This note follows a series of designs made against a CBS domain-containing protein from Actinomycetota; CBS domains are small modules, many of which bind adenosine-containing nucleotides. The binding effects and structures described here were all computed, and none was measured. The binder is an 86-residue minibinder with three helices.

Target, CBS domain-containing protein: MNVKEVMTKDLITLEPDASILDAAQLMKKFNVGTILITQNDKLTGILTDRDIVLRLIAENIDCQDAKLKDFMSQSPVSVSSNEDIQFVADMMAEHQIKRLPIIENNKLVGIVTLGDLSMVAPEQAQEVLEQCSKPLRKDIAA

Starting design: SREEMARMRREAREELERLKAEYEELKGAMSEFTREDFETAAKTLEMTIERGSPDSVIEATGIYLDAMKELLEKARENRERERRNQ

Folding the sequences together gives this model.
Amino acid sequence: MNVKEVMTKDLITLEPDASILDAAQLMKKFNVGTILITQNDKLTGILTDRDIVLRLIAENIDCQDAKLKDFMSQSPVSVSSNEDIQFVADMMAEHQIKRLPIIENNKLVGIVTLGDLSMVAPEQAQEVLEQCSKPLRKDIAA
Amino acid sequence: SREEMARMRREAREELERLKAEYEELKGAMSEFTREDFETAAKTLEMTIERGSPDSVIEATGIYLDAMKELLEKARENRERERRNQ
């Protein structure tokens, strides 16, 4: 099954010069934990609610004046729109993520969520859920 | 062709390993978050080279090798600036 058949095309994005506060407000408004950062439709970064806690709140940095470009993850995981859903699921499990950006011609065209995955590949979705329930690998290695 | 694709995967893997070796030398000059960005890019590219379609390998190589090189360049600049200020 091709990822284009499964992906969600309704994208919530901000540009790199937007503030961390802007990201938090969109997270609240749309009840999402992840904001994708794009410039000219190119995916340039990603920021999670956990990133805000760890990178700003825990460091006593004022979110109102902080820009996304200075705190976002700059190498977001992504998969081509031409891949099958199994490769998408393996990428989600390995990186312990529940939302995977989909790229076509170097532009952000969609996301695959754990919910999308569960509708078409429930066994793979269960594996992703199990991996996401473990402590993050980066936190353990620290 | 299959031969051309095999060459592209081999070249991408070789460059990936070269950048990872430089990373090991420079990671002390990187913040924790910059190290995470590099390692995420490297793992994503590695998985794509190994198991991705031909088009995915080409696209991921362009995205992730450039990202990794940029992170390493910033680390080199930071280390050089610190040496000048000492």
């Amino acid at each position: 099954m091709n990822v284009k058949e499964v992906m969600t095309k309704d994208l919530i994005t901000l540009e790199p010069d937007a503030s961390i506060l802007d990201a938090a407000q969109l997270m609240k408004k749309f009840n999402v934990g992840t904001i994708l950062i794009t410039q000219n439709d190119k995916l340039t970064g990603i920021l999670t609610d956990r990133d805000i806690v760890l990178r700003l709140i825990a460091e006593n940095i004022d979110c109102q004046d902080a820009k996304l470009k200075d705190f976002m993850s700059q190498s977001p995981v992504s998969v081509s729109s031409n891949e099958d859903i199994q490769f998408v699921a393996d990428m989600m499990a390995e990186h312990q993520i529940k939302r995977l950006p989909i790229i076509e011609n170097n532009k952000l065209v969609g996301i695959v969520t754990l919910g999308d995955l569960s509708m078409v590949a429930p066994e793979q979705a269960q594996e992703v859920l199990e991996q996401c329930s473990k402590p993050l690998r980066k936190d353990i290695a620290a | 062709s299959r031969e051309e694709m095999a060459r592209m995967r081999r070249e991408a893997r070789e460059e990936l390993e070269r950048l990872k070796a430089e990373y090991e030398e420079l990671k002390g000059a990187m913040s924790e978050f910059t190290r995470e960005d590099f390692e995420t890019a490297a793992k994503t590219l590695e998985m794509t080279i190994e198991r991705g379609s031909p088009d995915s390998v080409i696209e991921a190589t362009g995205i992730y090798l450039d990202a990794m090189k940029e992170l390493l360049e910033k680390a080199r600049e930071n280390r050089e600036r610190e040496r000048r200020n000492q």

The site on the target combines a helix, carrying F87, D90, M91, E94 and H95, with a polar loop running from S73 to E83. R55 and K138 add positive charge at one edge, and I103, E104, N105 and N106 form another. Helix 2 of the binder lay along the target's helix and the start of the loop, and helix 3 covered the rest of the loop and the asparagines. Each design below was compared with the working design, meaning the best one so far.

The first design carried M to Y at position 100 minus nothing else: correction, the position was 47, and this was the only mutation. In helix 2 of the binder, M47 lay against D90, M91 and E94 of the target. The tyrosine design underperformed the starting design in silico, so the starting design remained the working design. Y47 kept all of those neighbors and added F87, while the binder's K43 gained a hydrogen bond to the backbone of E94. The contacts therefore do not explain the loss; a bulkier, more rigid aromatic ring may simply have fitted less well than the flexible methionine.

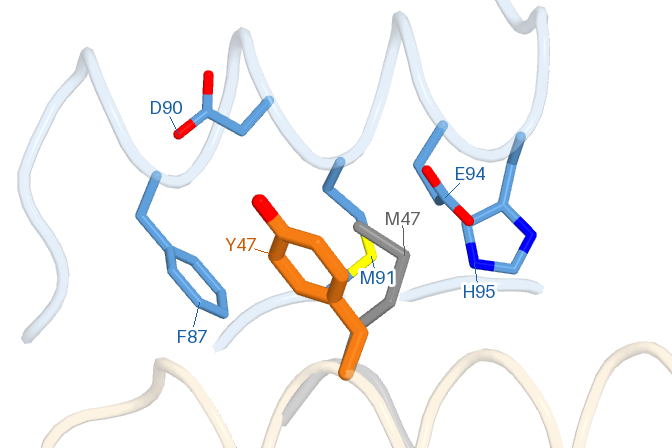
M47Y in close-up, with the old side chain in gray, the new one in orange and the target's F87, D90, M91, E94 and H95 in blue. Only one of the repeated predictions is pictured each time, with dashes for its possible hydrogen bonds; the text follows the consensus of the predictions, so the two can differ.

The next design changed E to M at position 59, in helix 3. E59 rested on the target's I103, and its side chain hydrogen-bonded to the backbone of N105 and N106. By the model, the new design was about as likely to bind as the working design, which was kept. M59 gave up the hydrogen bonds but lay against V79, S80 and I103, and the binder's D55 picked up a hydrogen bond to N82. Nonpolar contact probably made up for the lost polar contact.

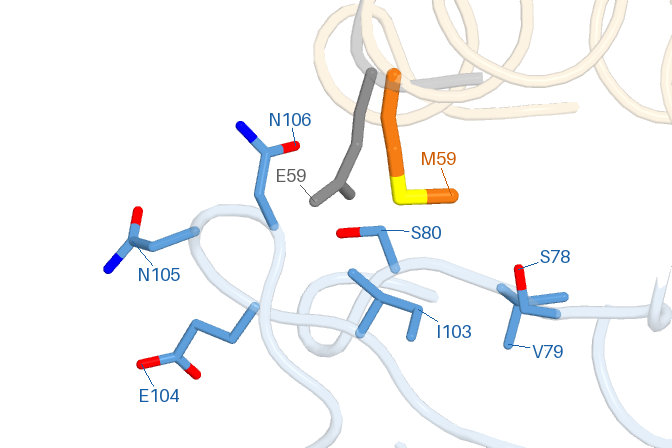
E59M in close-up, with the target's S78, V79, S80, I103, E104, N105 and N106.

Y to H at position 64 came next, further along helix 3. The side chain of Y64 hydrogen-bonded to S78 and to the backbone of P76 and S78 in the target loop. The histidine design was a poorer predicted binder, and the mutation was dropped. H64 only grazed P76 and S78, and new contacts between the binder's D55 and N82 did not make up the difference. The likely reason is the loss of the tyrosine's hydrogen bonds.

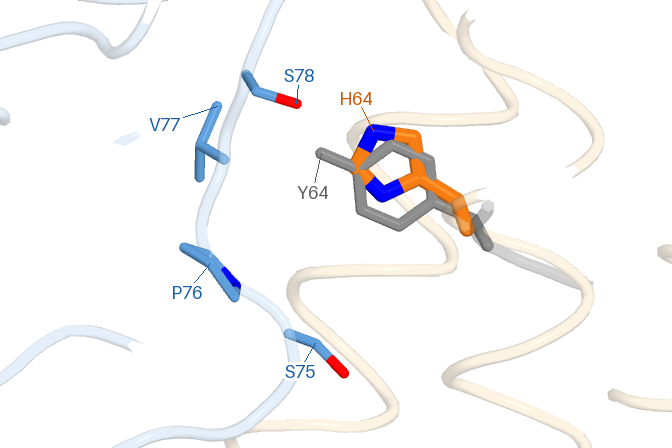
Y64H in close-up, with the target's S75, P76, V77 and S78.

Two mutations were then made together: T to S at position 44 and A to L at position 60. T44, in helix 2, touched M91 and hydrogen-bonded to H95, whereas A60, in helix 3, had no lasting contact with the target. This design outperformed the working design in silico and replaced it, so S44 and L60 were carried forward. S44 kept the bond to H95 without the contact with M91, and L60 reached S78 and V79. The binder's Y64 lost some of its hydrogen bonds, but M47 gained F87 and D55 gained N82. The added nonpolar surface of L60 may have helped, though the pair was not separated.

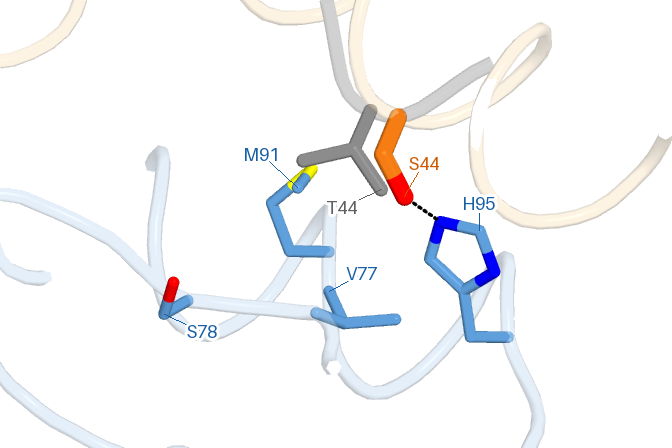
T44S in close-up, with the target's V77, S78, M91 and H95.

The following design combined K to E at position 43 with E to R at position 59. K43 formed a salt bridge with the target's E94 and also lay against H95; E59 hydrogen-bonded to the backbone of N105 and N106. The modelled interaction became far weaker, and the working design stood. The model could not place this variant reliably, so its contacts cannot be read. E43 would bring negative charge toward E94, a plausible part of the problem, but the share due to R59 is unknown.

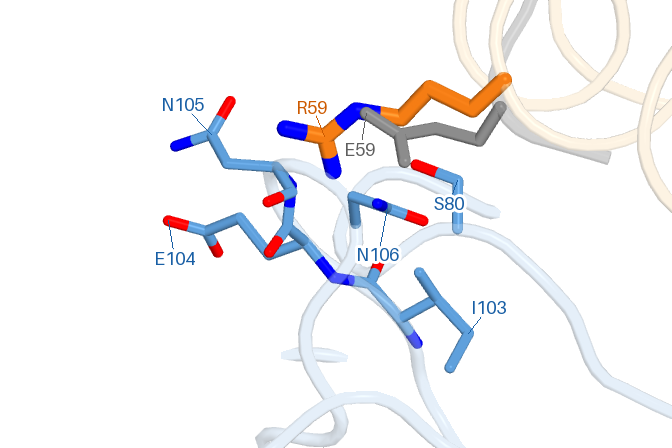
E59R in close-up, with the variant laid onto the earlier design's pose and the target's S80, I103, E104, N105 and N106 drawn.

S to E at position 53 altered the loop between helices 2 and 3. S53 hydrogen-bonded to the target's E83 through both its backbone and its side chain. The glutamate design was less likely to bind, by the model, and was set aside. The backbone bond survived, but the new side chain sat close to E83, and repulsion between the two negative charges probably accounts for the drop.

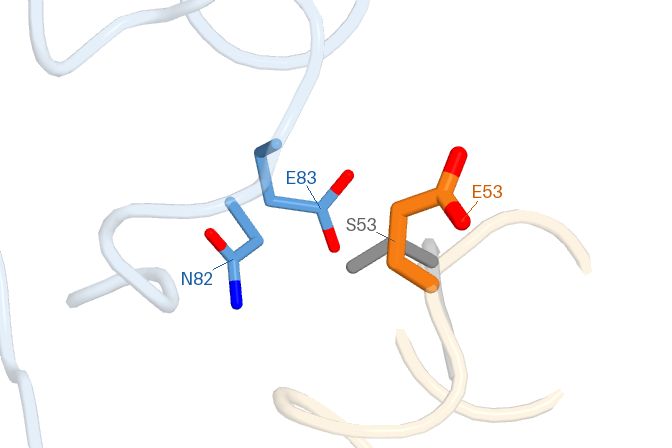
S53E in close-up, with the target's N82 and E83.

At position 33, near the start of helix 2, F was changed to L. F33 lay against R55, F71 and M72 of the target. The prediction hardly moved, and the working design was retained. L33 kept only F71, while the backbone of the binder's D37 gained a hydrogen bond to S75. Leucine is also nonpolar, which may be why it was tolerated here.

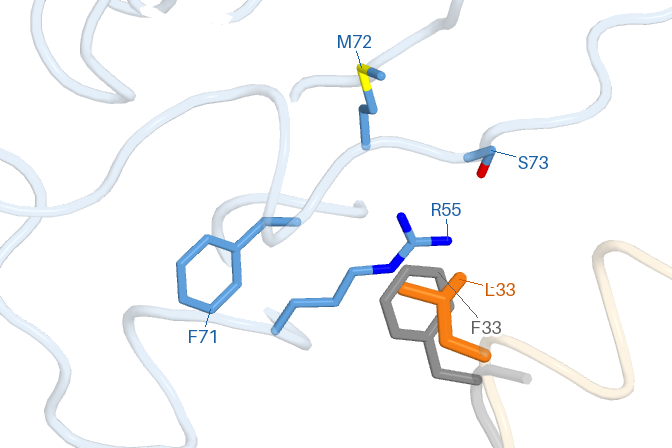
F33L in close-up, with the target's R55, F71, M72 and S73.

M to Y at position 47 was then tried again, this time with A to D at position 67. M47 now touched F87, D90, M91 and E94, and A67, in helix 3, came only loosely near Q74 and S75. The double mutant was a much poorer predicted binder, and neither mutation was kept. Y47 lost D90, while D67 gained a hydrogen bond to S75. Tyrosine had already scored poorly alone at position 47, so it probably contributed, but the contacts do not show why the fall was so large.

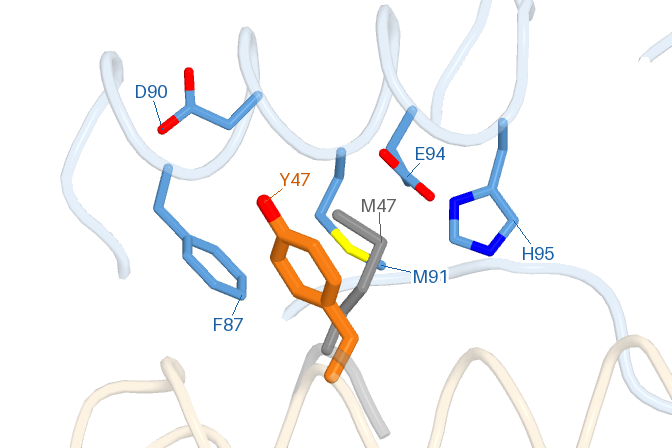
M47Y in close-up, with the target's F87, D90, M91, E94 and H95.

R to E at position 2 reversed a charge in helix 1, where R2 had no steady contact with the target. The design performed on a par with the working design in silico, which went on unchanged. E2 did not reach the target either, and this distance fits the flat result, although the binder's E36 lost its salt bridge with K138.

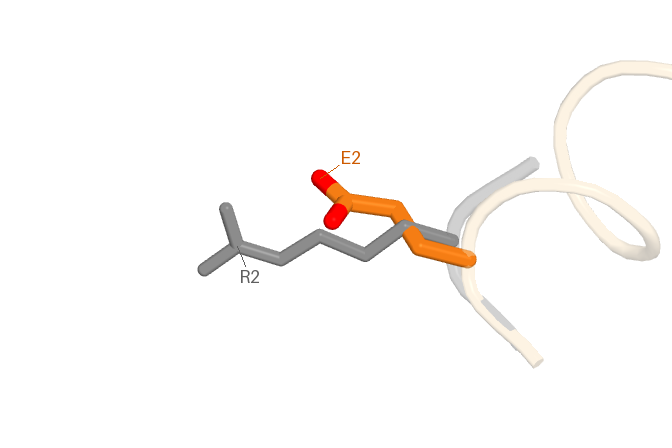
R2E in close-up, with no target residue near enough to be drawn.

D to Y at position 37 came next, in helix 2. The side chain of D37 hydrogen-bonded to S75 and to the backbone of Q74 and S75, and it also touched S73. The modelled interaction became far weaker, and aspartate was retained. Y37 kept the hydrogen bonds and lay against Q74 and S75, but E36 lost its contacts with K138, leaving E32 to form a salt bridge there instead. The ring's bulk may have disturbed this edge, though the contacts alone do not account for so large a loss.

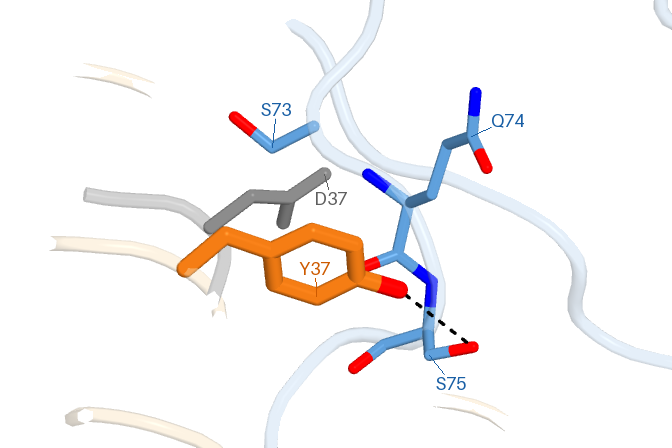
D37Y in close-up, with the target's S73, Q74 and S75.

Another pair joined R to L at position 51 with L to V at position 60. R51, in helix 2, lay against F87 and formed a salt bridge with D90; L60 touched S78 and V79. This design underperformed in silico, and the working design was kept. L51 held F87 but could not pair with D90, and the shorter V60 kept only V79. Loss of the salt bridge is a likely cause, with an uncertain share from position 60.

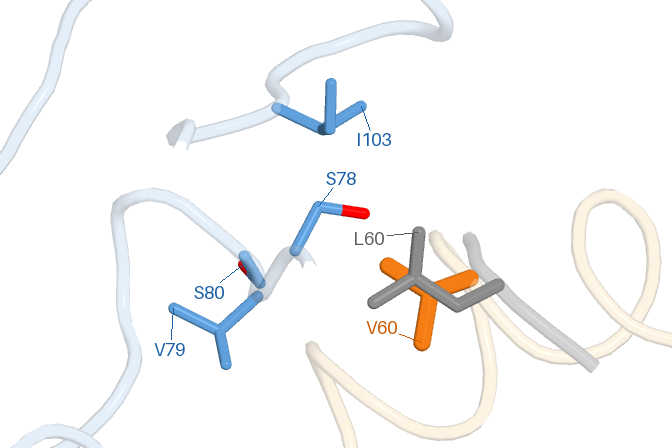
L60V in close-up, with the target's S78, V79, S80 and I103.

D to E at position 37 was paired with A to V at position 42. D37 made the hydrogen bonds to Q74 and S75 described above, and A42 had no steady contact with the target. The result was a much poorer predicted binder, and both mutations were discarded. E37 kept only its bond to the backbone of Q74, and V42 still did not reach the target. The longer acid may have suited the site less well despite its identical charge, but the two effects were not separated.

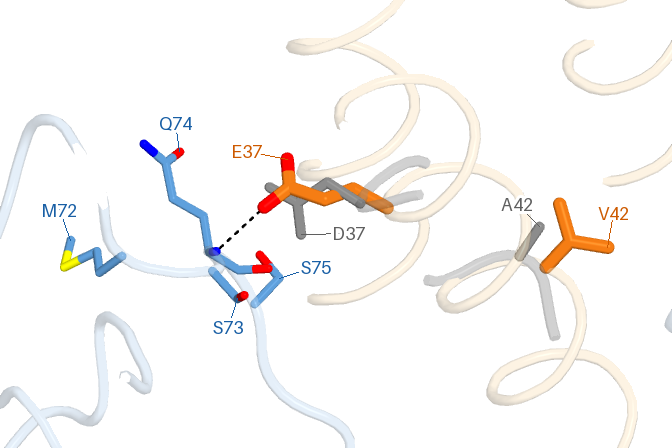
D37E and A42V in close-up, with the target's M72, S73, Q74 and S75.

R to Q at position 51 and S to P at position 56 were tested together. R51 held F87 and D90, while the side chain of S56, early in helix 3, hydrogen-bonded to E83 and to the backbone of S80. By the model, this design was far less likely to bind, and it was not adopted. Q51 kept F87 but lost D90; P56 touched S80, N82 and E83 without hydrogen bonds, and D55 lost N82. Proline has no side-chain group for such bonds, so polar contacts were probably missed at both positions.

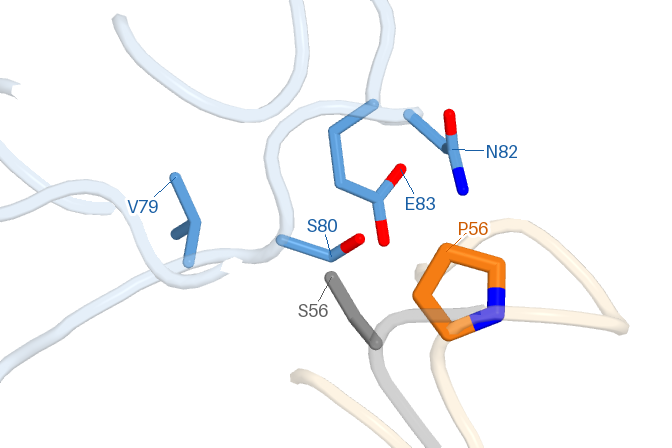
S56P in close-up, with the target's V79, S80, N82 and E83.

The next pair was S to A at position 53 and E to F at position 70. S53 bonded to E83 through backbone and side chain, and E70, in helix 3, only brushed Q74. The modelled interaction became far weaker, and the working design stayed in place. A53 kept the backbone bond alone. F70 settled against Q74, yet E36 lost its salt bridge with K138. The missing serine hydroxyl may have mattered, but the part played by F70 cannot be separated.

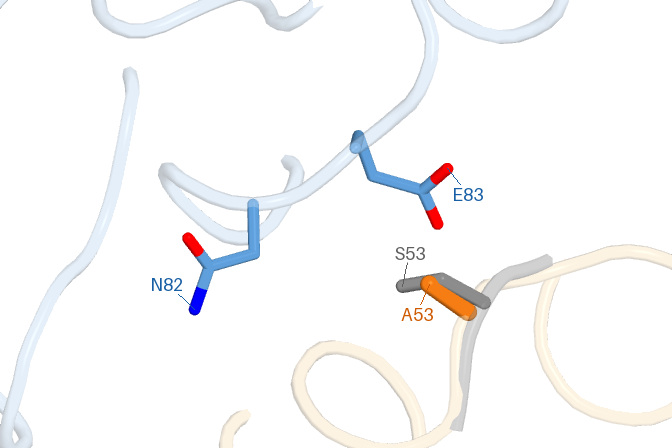
S53A in close-up, with the target's N82 and E83.

F to I at position 33 was combined with T to S at position 48. F33 lay against R55, F71 and M72, and T48, also in helix 2, had slight contact with F87 and M91. This was a much poorer predicted binder, and F33 and T48 were restored. I33 kept only R55, and S48 grazed F87 alone. Reduced nonpolar contact is a possible reason, although the contacts do not settle which mutation did more harm.

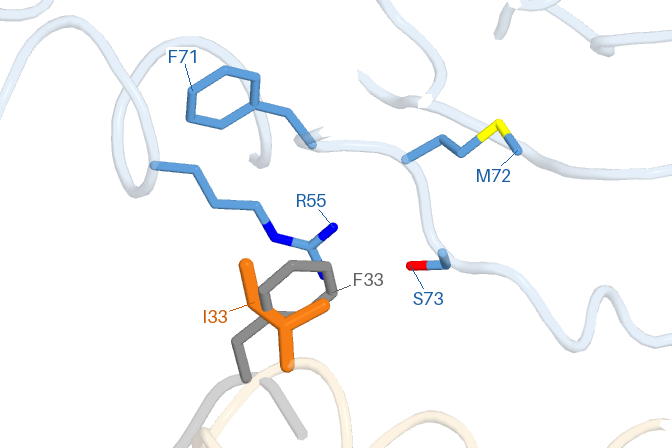
F33I in close-up, with the target's R55, F71, M72 and S73.

A to P at position 41 and E to D at position 59 followed. A41, within helix 2, made slight contact with S75, while E59 hydrogen-bonded to the backbone of N105 and N106. The design fell far below the working design in silico and was rejected. P41 lay against S75, D59 bonded to S80 instead of the asparagines, and D37 lost S73. Proline tends to disrupt a helix interior, which may explain much of the loss, but the shorter acid could also have contributed.

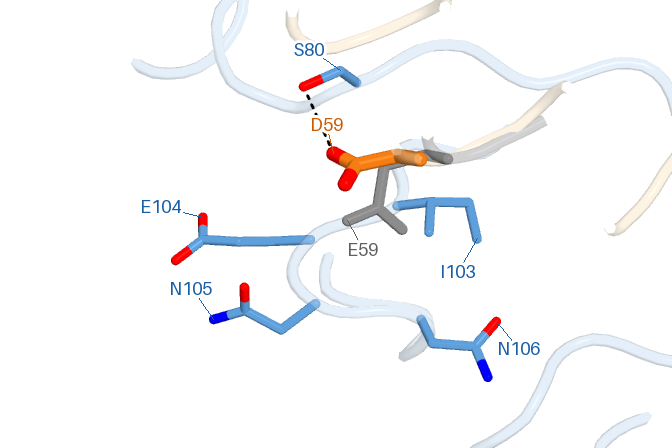
E59D in close-up, with the target's S80, I103, E104, N105 and N106.

A to K at position 67 was made alone. A67 had only loose contact with Q74 and S75. The lysine design was a better predicted binder and became the working design, so K67 was carried forward with S44 and L60. K67 hydrogen-bonded to Q74 and lay along it, the backbone of D37 bonded to S75, and T40 met S75, although E36 lost its salt bridge with K138. A long polar side chain probably suited this polar stretch of loop better than a short methyl group.

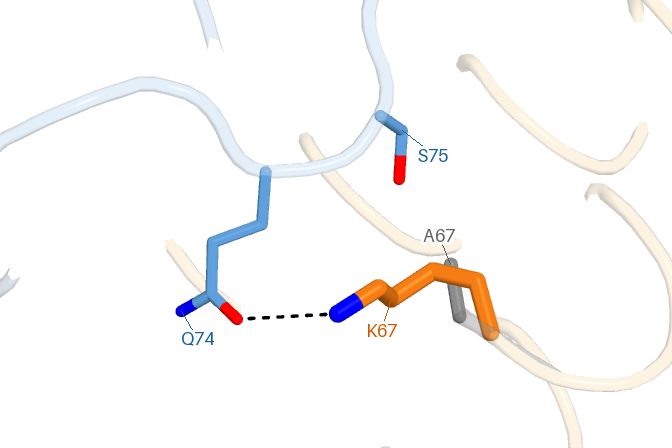
A67K in close-up, with the target's Q74 and S75.

F to E at position 33 was then joined with K to A at position 67. F33 now lay against R55 alone, and K67 held Q74. The modelled interaction became far weaker, and F33 and K67 were kept. Without a reliable placement, no new contacts can be described. Restoring A67 would be expected to undo the previous gain, while E33 would replace a nonpolar ring with a charge; their shares remain unresolved.

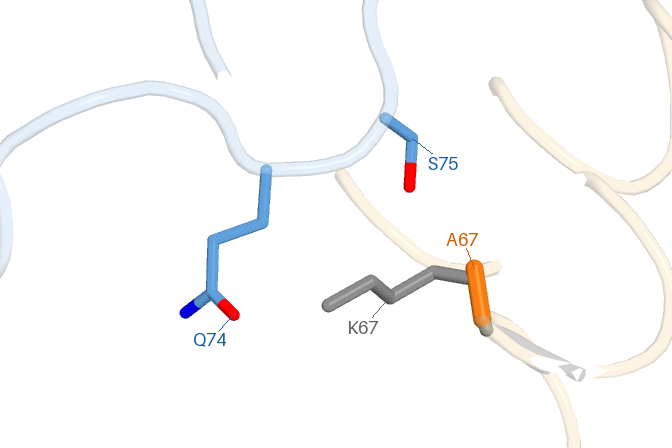
K67A in close-up, with the variant laid onto the earlier design's pose and the target's Q74 and S75 drawn.

E to N at position 59 and L to M at position 60 formed another pair. E59 bonded to the backbone of N105 and N106, and L60 touched V79. This design was less likely to bind, by the model, and the working design was unchanged. N59 lost its hold on the target, whereas M60 spread over S78, V79, S80 and I103. More nonpolar contact did not rescue the design, so losing the glutamate's hydrogen bonds is a plausible cause.

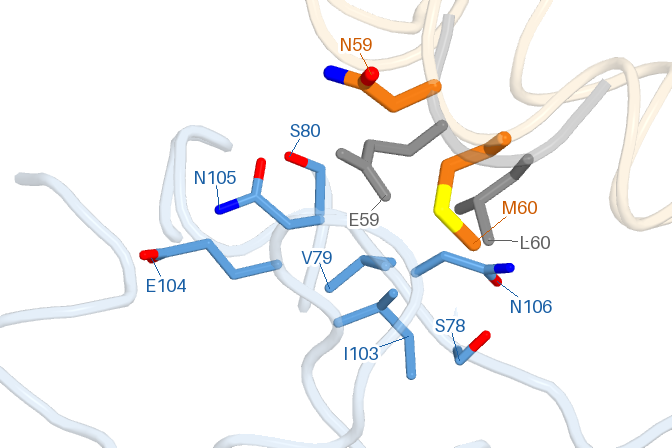
L60M and E59N in close-up, with the target's S78, V79, S80, I103, E104, N105 and N106.

The best design overall therefore carried T44S, A60L and A67K, and it was a far better predicted binder than the starting design.

Best design: SREEMARMRREAREELERLKAEYEELKGAMSEFTREDFETAAKSLEMTIERGSPDSVIELTGIYLDKMKELLEKARENRERERRNQ

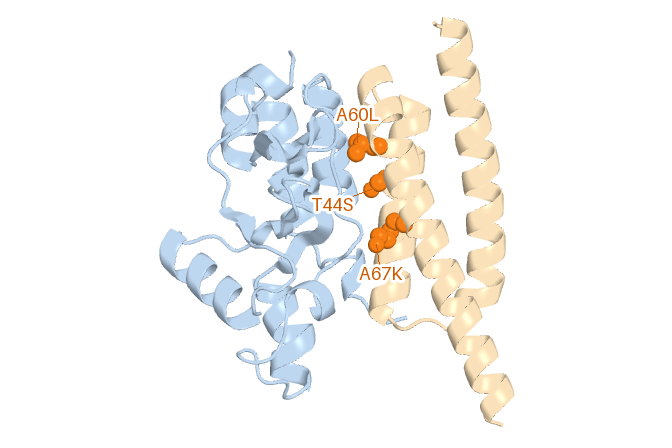
The whole final complex, with the target in pale blue, the binder in pale orange and the side chains that differ from the start shown as orange spheres.

For this target, the predictions favor a binder whose helix 2 matches the charges and nonpolar patches of the target's helix. Position 47 favors flexible, nonpolar methionine over tyrosine. K43 and R51 supply positive charge to E94 and D90, and the designs that removed either charge did worse, though always alongside a second mutation. Position 33 accepted leucine as well as phenylalanine; isoleucine and glutamate appeared only in paired designs that fell sharply. Aspartate is favored at position 37, since tyrosine alone was much worse and glutamate also fared badly in a pair.

Against the polar loop, small or hydrogen-bonding side chains are favored. Serine at position 53 suits E83, where a glutamate brings like charges together. Tyrosine at position 64 is favored over histidine, and lysine at position 67 over alanine. Leucine at position 60 belonged to an improved pair, but its own contribution is unproven. Position 59 is more permissive: methionine alone matched glutamate, while arginine, aspartate and asparagine were seen only in weaker pairs.

The predictions advise against negative charge near E83 or E94, and they urge caution with proline in the binding helices. They also show that added contact is not enough by itself, because several designs gained neighbors on the target and were still predicted to bind less well.